Scientist: The target is D-aminoacyl-tRNA deacylase: MKAVVTRVRSASVVVDDSVVGSIPDSDVGGLLVLIGVATGDTSATARAMAEKLARLRIFEGSTADGRPTEVSALDVDAPMLVVSQFTLMGDTSHGRRPSWSAAAKPAEAEPIFNACVEELRDRGLSVDTGVFGAYMAVESVNDGPFTVLVDIPSGDRS

The starting minibinder is: MRRRRPVNGAIIETPAGREPVRTRMLLMPSPEALERVLDEHPDAEVNGPLEIEPNPRGGITITILLVTIDEDR

This is the structural model for those sequences.
């Protein structure tokens, strides 16, 4: 399972001319998360990804004595907008046309994607999503240079 | 003048500083839908799935599987 995590001031997902998920503009902002589900991913992979996402120290905070420190989305109650993007699993190593053999099929991917979202919610985060398998337009305003790539390998061979 | 129209993906440019950057991403619904675009557009250009490079402003540029076609098509 791969994720691209971007700290944003605001974001929105549009499907059929309607906003279906958003991060409202605020002082804290939030995280825009793109997720690609790989073949062999499980609910355990999804929970591991959710733990990593919740604990990323990508926001600014202060210590008790006022010194700058890095804190997580959990620490500042930052909302997330989590969107499925199968193209993260694309393989372009054999020419210009991508191969999708590493991407889970939609019917396999959707419950694993949902398990990641539910784990984030179970940890107390506010999580909006797009519409799985829809054509989506995502608009965002980045908040600083903070984009992080997360890769939780599919170690399960069964 | 030939313009390229994105049909999937994004380029995220980060400066060295805190300047906000507006990004628009397009997400295709399925591999089959994207394959049809590639079949219909032999001029399509593909970058990714993830490319990370330094930029002249001291930040980084991230490309997320960008697919562009000729706007005149």
């Amino acid at each position: 399972m791969k994720a691209v995590v971007t700290r944003v001031r605001s974001a929105s997902v549009v499907v059929d001319d309607s906003v279906v998920g958003s991060i409202p503009d605020s002082d804290v902002g939030g995280l825009l998360v793109l997720i690609g589900v790989a073949t062999g991913d499980t609910s355990a992979t999804a929970r591991a990804m959710a733990e990593k996402l919740a604990r990323l120290r990508i926001f600014e905070g202060s210590t008790a004595d006022g010194r700058p420190t890095e804190v997580s989305a959990l620490d500042v109650d930052a909302p997330m907008l989590v969107v499925s993007q199968f193209t993260l699993m694309g393989d372009t190593s054999h020419g210009r046309r991508p191969s999708w053999s590493a991407a889970a099929k939609p019917a396999e991917a959707e419950p694993i994607f949902n398990a990641c979202v539910e784990e984030l919610r179970d940890r107390g985060l506010s999580v909006d999503t797009g519409v799985f398998g829809a054509y989506m337009a995502v608009e965002s305003v980045n908040d600083g240079p903070f984009t992080v790539l997360v890769d939780i390998p599919s170690g399960d061979r069964s | 003048m030939r313009r390229r129209r994105p049909v999937n993906g994004a380029i995220i440019e980060t400066p060295a500083g805190r300047e906000p950057v507006r990004t628009r991403m397009l997400l295709m619904p399925s591999p089959e839908a994207l394959e049809r675009v590639l079949d219909e557009h032999p001029d399509a250009e593909v970058n990714g799935p993830l490319e990370i490079e330094p930029n002249p402003r001291g930040g980084i540029t991230i490309t997320i599987l960008l697919v562009t076609i000729d706007e005149d098509r």

All structures and binding effects here are model predictions, with no experiment behind them.

What do the binder mutations N8H in strand 1 and R22P in strand 2 do?

Colleague: Together they are predicted to diminish binding. H8 hydrogen-bonds to target T87, which N8 only grazed, and position 22 stays peripheral. But binder L27 and M28 lose their packing on target Q85 and F86, which may outweigh the gain.

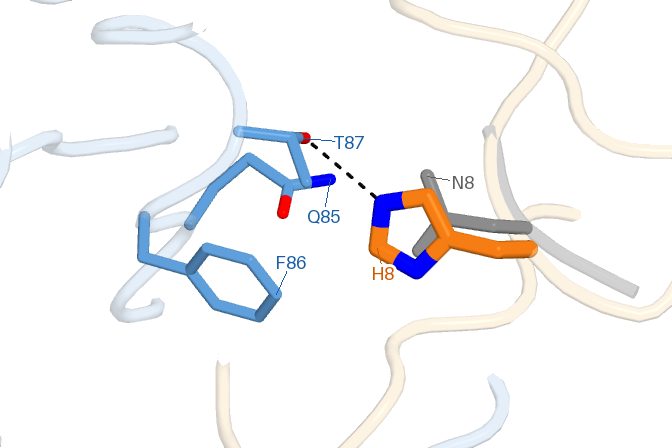
N8H near target Q85, F86 and T87, with the old side chain gray, the new one orange and target residues blue. Each close-up shows one of several predicted models, with close polar atoms joined by dashes; the text goes by what most predictions agree on, which may be fewer bonds.

Scientist: What about L38R, in helix 1?

Colleague: That candidate is expected to be a weaker binder. Leucine rests against target R97. Arginine does too, but brings positive charges together, probably at a cost. Binder E35 also loses its backbone hydrogen bond to R97.

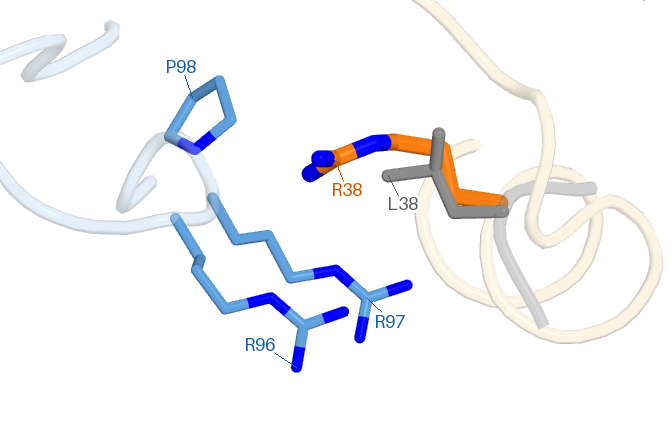
L38R beside target R96, R97 and P98.

Scientist: And T23E, in strand 2?

Colleague: It is computed to be unfavorable. The backbone bond to target S140 survives, while binder E35 and V46 lose contacts with target R97 and P98. Threonine's branched side chain may suit a strand better than glutamate.

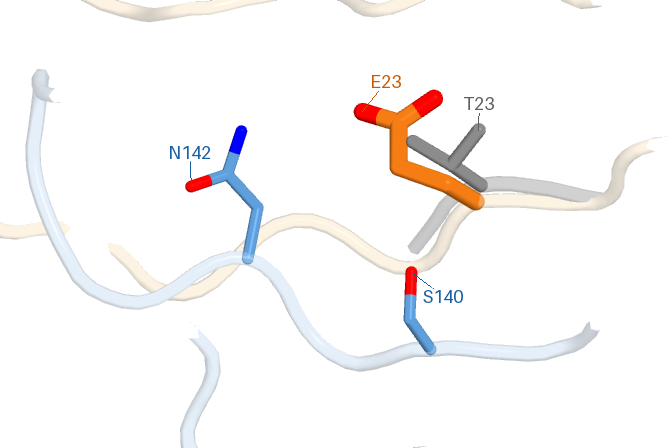
T23E with target S140 and N142.

Scientist: How does G9R, in strand 1, fare?

Colleague: It is predicted to boost binding and becomes the current lead. Neither residue steadily touches the target, so the effect is probably indirect, perhaps a steadier strand once flexible glycine is gone. Binder E13, M25 and I64 gain contacts with target N142, V138 and L88, although L27 and E35 lose some.

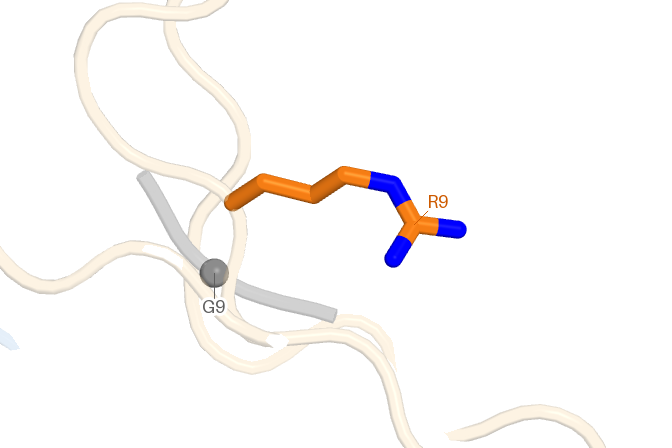
G9R, with no target residue close enough to draw.

Scientist: With R9 kept, what about P20L in strand 2 and L66S in strand 5?

Colleague: A weaker binder is expected. L20 settles against target V141 and D143, improving on proline's glancing contact. Position 66 has no steady target contact either way, so serine might be hurting the binder's own fold.

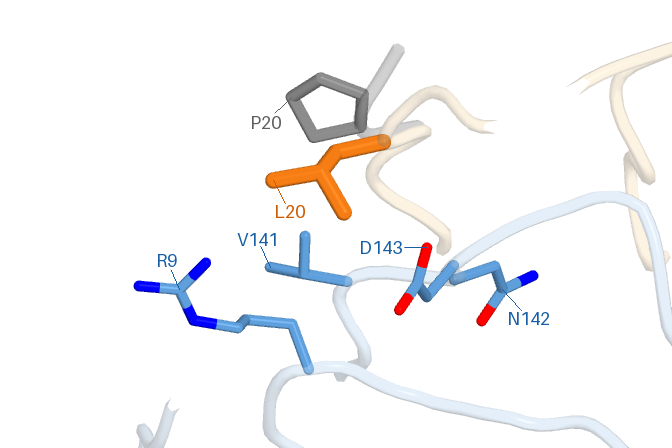
P20L among target R9, V141, N142 and D143.

Scientist: And L65H, also in strand 5?

Colleague: That is predicted to diminish binding sharply. Leucine lies against target T87 and W100, whereas the histidine candidate has no reliable bound pose. This spot likely needs a nonpolar side chain.

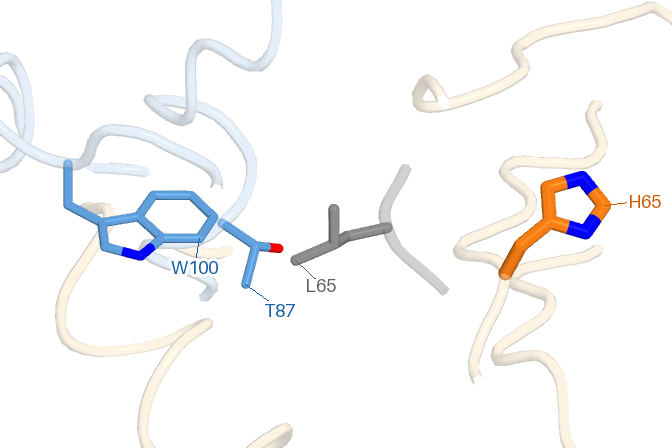
L65H overlaid on the earlier pose, with target T87 and W100.

Scientist: What if N8H is paired with P20L?

Colleague: Predicted binding is essentially unchanged, so the current lead stays. H8 meets target T87, L20 meets V141 and D143, and binder E19 gains a backbone bond to target G144. Lost contacts with target Y135, F86 and L149 may offset these.

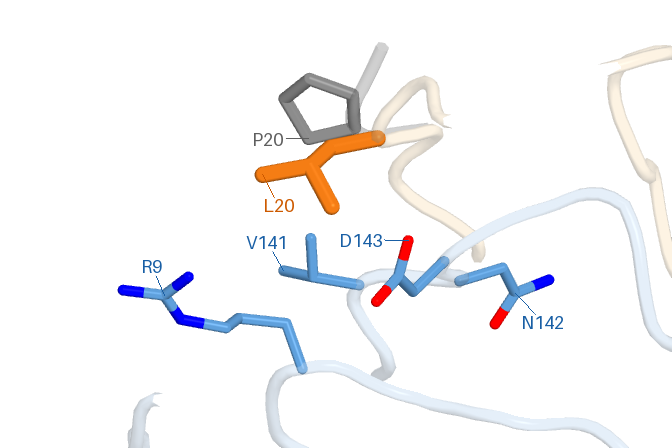
P20L with target R9, V141, N142 and D143.

Scientist: How about M25Q and L26M, in strand 2?

Colleague: The pair is computed to be unfavorable. Q25 keeps the backbone bond to target V138 but loses methionine's packing on target L34 and V138, plausibly because an amide suits that greasy patch poorly. Position 26 also shifts from target A137 to Y135, so either mutation could contribute.

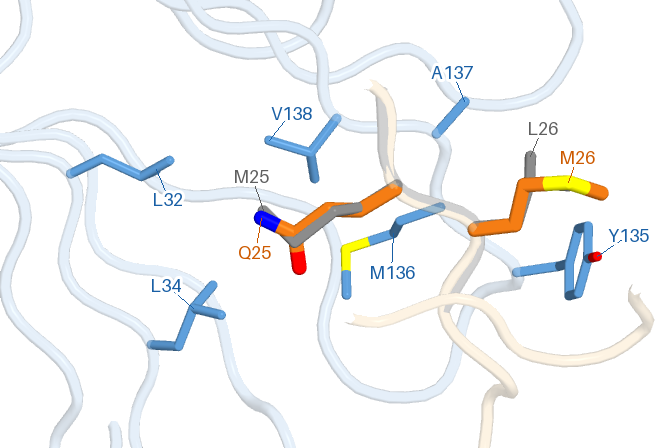
M25Q and L26M near target L34, Y135, A137 and V138.

Scientist: What does N8H do alone?

Colleague: It is computed to be about neutral and is not kept. Histidine sits closer against target T87 than asparagine does, but binder V7, L27 and M28 lose contacts with target Y135, V138 and F86.

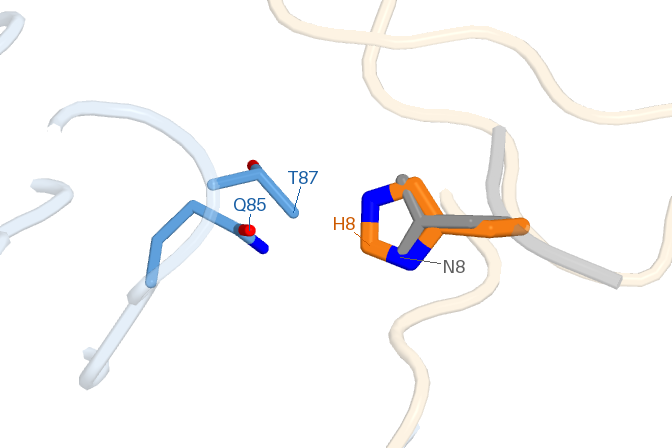
N8H beside target Q85 and T87.

Scientist: And V21T and T23Y in strand 2, with M28V in the following loop and V46D in strand 3?

Colleague: This is expected to be a much weaker binder, with no dependable pose. In the current lead, V21 and T23 pair with target N142 and S140, M28 touches F86 and Y135, and V46 rests on P98. Making two nonpolar contacts polar could hurt, but no single mutation can be blamed.

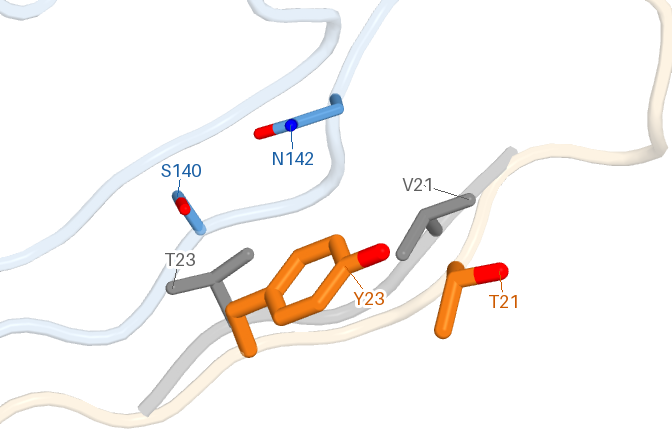
T23Y and V21T with target S140 and N142.

Scientist: What about N8F and T14S, both in strand 1?

Colleague: They are predicted to diminish binding greatly. F8 finds no steady partner, and S14 only brushes target P145, where threonine fitted closely. The missing methyl group may matter, though the salt bridge from binder D39 to target R97 also disappears.

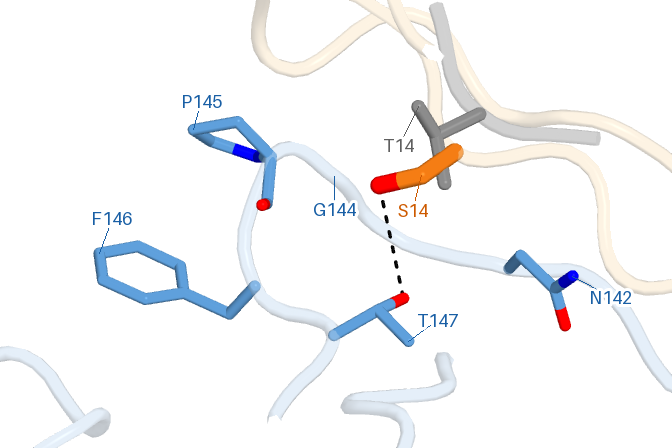
T14S near target G144, P145, F146 and T147.

Scientist: Suppose I12N and T14V in strand 1 come with M25F and the loop mutation S30R?

Colleague: The set is computed to be highly unfavorable, and its pose is uncertain. Binder I12 and S30 only skim the target, while T14 contacts target P145 and M25 contacts target L34 and V138. A rigid ring might crowd that patch, or asparagine might disturb the strand, but the effects can't be separated.

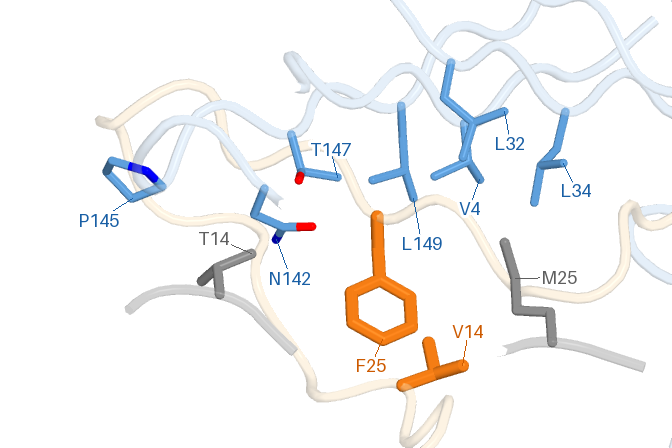
M25F and T14V overlaid on the earlier pose, near target L34 and P145.

Scientist: And V7I in strand 1, S30L, E35K in helix 1 and E45L in strand 3?

Colleague: A far weaker binder is expected, with no trustworthy pose. Binder V7 makes a backbone bond to target Y135, while S30 and E45 have little or no contact. E35K is a plausible suspect among the four, since it reverses a charge that forms a salt bridge with target R97.

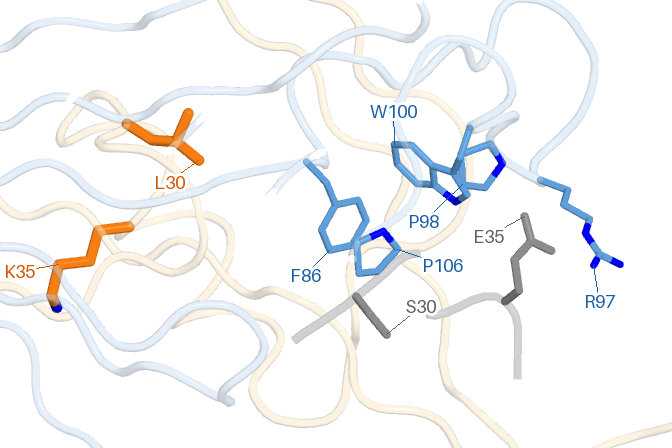
S30L and E35K overlaid on the earlier pose, near target F86, R97 and W100.

Scientist: How do M28L and the helix 1 mutation L34F fare?

Colleague: Little change in binding is predicted, and the current lead stands. L28 keeps target Y135 but lets go of F86. Binder F34 stays on target W100 and trades F86 for P98, so a larger nonpolar residue seems tolerable in this pairing.

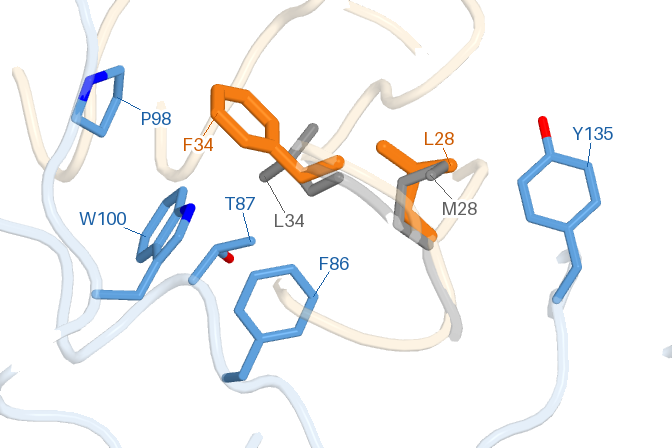
L34F and M28L among target F86, P98, W100 and Y135.

Scientist: And M28F alone?

Colleague: It is computed to be strongly unfavorable. Phenylalanine keeps target Y135 and loses F86, but so does leucine in the previous candidate, so the contacts don't explain the drop. Perhaps the ring is too bulky for this loop.

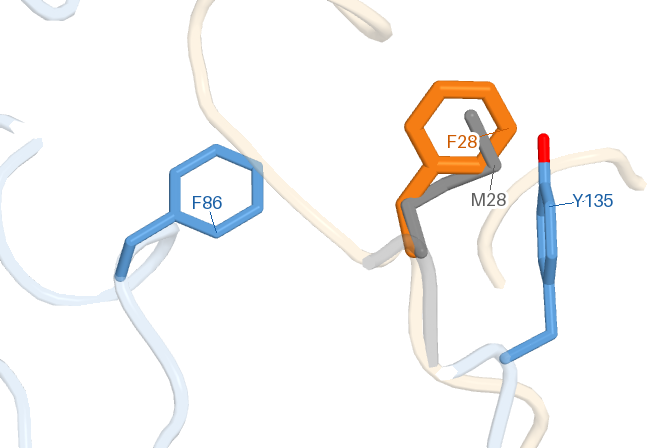
M28F with target F86 and Y135.

Scientist: What about I62M, in strand 5?

Colleague: That is predicted to diminish binding, even though methionine keeps target T147 and also reaches V4. Isoleucine's stiffer, branched side chain may support the strand better.

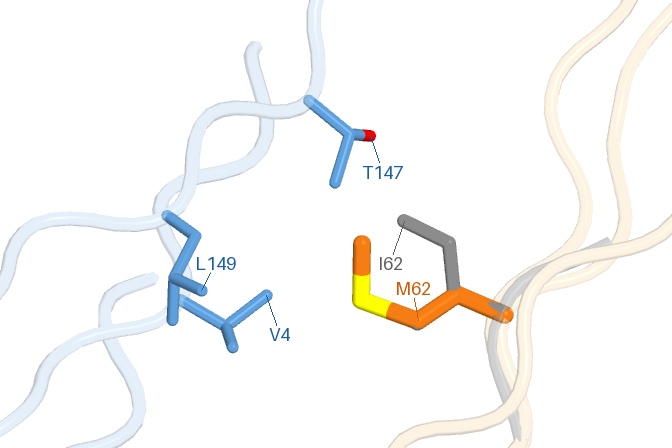
I62M near target V4, T147 and L149.

Scientist: What happens with M1G at the N-terminus, plus N8H, P20L and R22P?

Colleague: This candidate is expected to be a stronger binder and becomes the current lead. L20 lies against target V141 and D143, and binder E19, V21 and T23 gain contacts with target G144, P145 and N142, while a few others lapse. G1, H8 and P22 touch little or nothing. A better-seated strand 2 may help, but L20 and the G144 bond appeared earlier without benefit, so the credit goes to the combination.

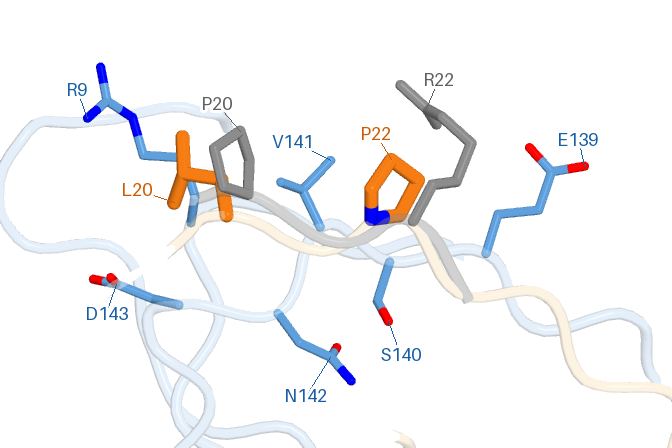
P20L and R22P along target E139 to D143.

Scientist: On that background, what about T14V, with D70E in strand 5?

Colleague: The pair is predicted to boost binding, giving a new current lead. Valine keeps threonine's shape and its contact with target P145, and replacing the hydroxyl with a methyl may suit that nonpolar ring. Position 70 has no steady target contact, though an indirect contribution remains possible.

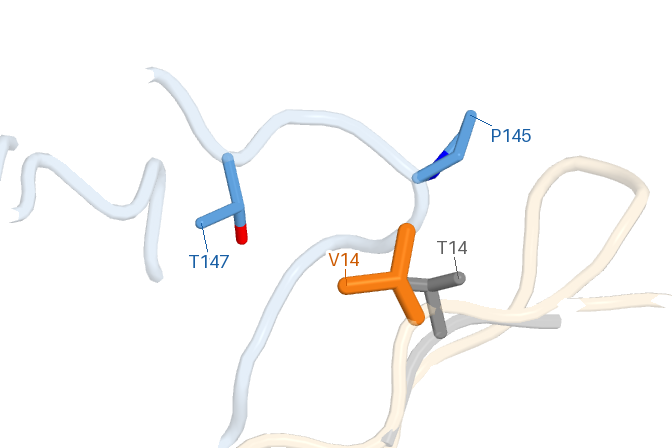
T14V beside target P145 and T147.

Scientist: And R18L and E19F, where a loop enters strand 2?

Colleague: They are computed to be very unfavorable, leaving no convincing pose. Despite lying near target R7, binder R18 forms salt bridges with target E60 and D143 and leans on F146, while E19 bonds to the G144 backbone. Leucine cannot make those bridges, a likely cost, although F19 may contribute.

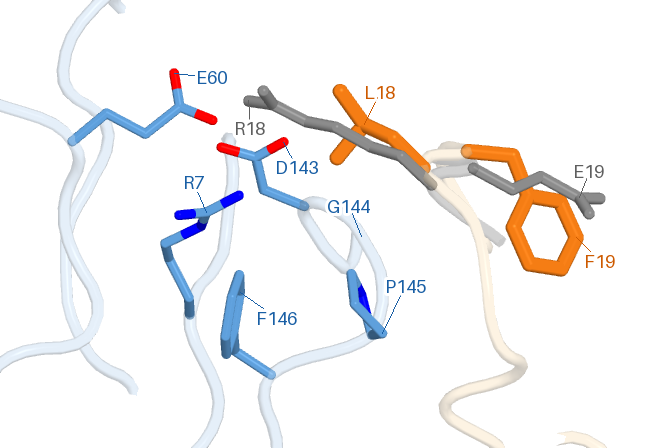
R18L and E19F overlaid on the earlier pose, near target R7, E60, D143 and G144.

Scientist: Which design comes out best overall?

Colleague: The one carrying M1G, N8H, G9R, T14V, P20L, R22P and D70E, which is expected to be a much stronger binder than the start and has a confidently predicted interface.

Its sequence is: GRRRRPVHRAIIEVPAGRELVPTRMLLMPSPEALERVLDEHPDAEVNGPLEIEPNPRGGITITILLVTIEEDR

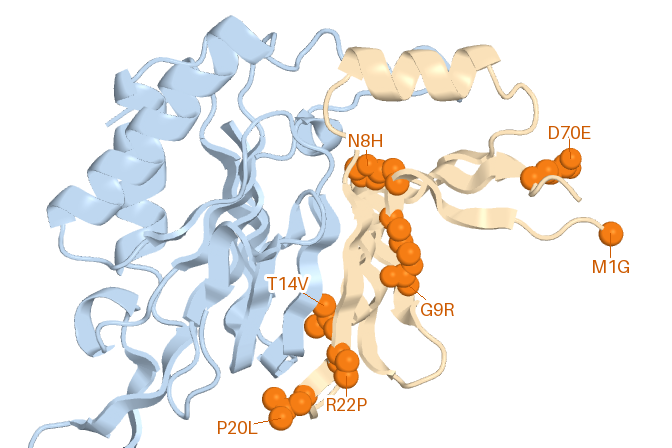
The final complex, with the target pale blue, the binder pale orange and the mutated side chains as orange spheres.

Scientist: So what does this target want from a binder?

Colleague: The predictions favor a strand that pairs backbone to backbone, through binder positions 19, 21, 23, 25 and 27, with the target stretch from G144 back to M136. Around it they favor nonpolar side chains: V14 on target P145, L20 on V141, M25 on target L34, and methionine or possibly leucine at 28 on Y135. Binder P31, L34 and L65 cover target W100 and nearby F86 or T87.

Charges in the best design complement the target, with binder R18 facing E60 and D143, R24 facing E139, and D39 facing R97. Away from the interface, arginine is favored over glycine at binder position 9.

The predictions argue against positive charge near target R97, polar replacements at binder 25 or 65, phenylalanine at 28, giving up R18, and swapping branched T23 or I62 for longer chains. Some of those warnings rest only on combined mutations, and an added contact does not by itself mean better predicted binding.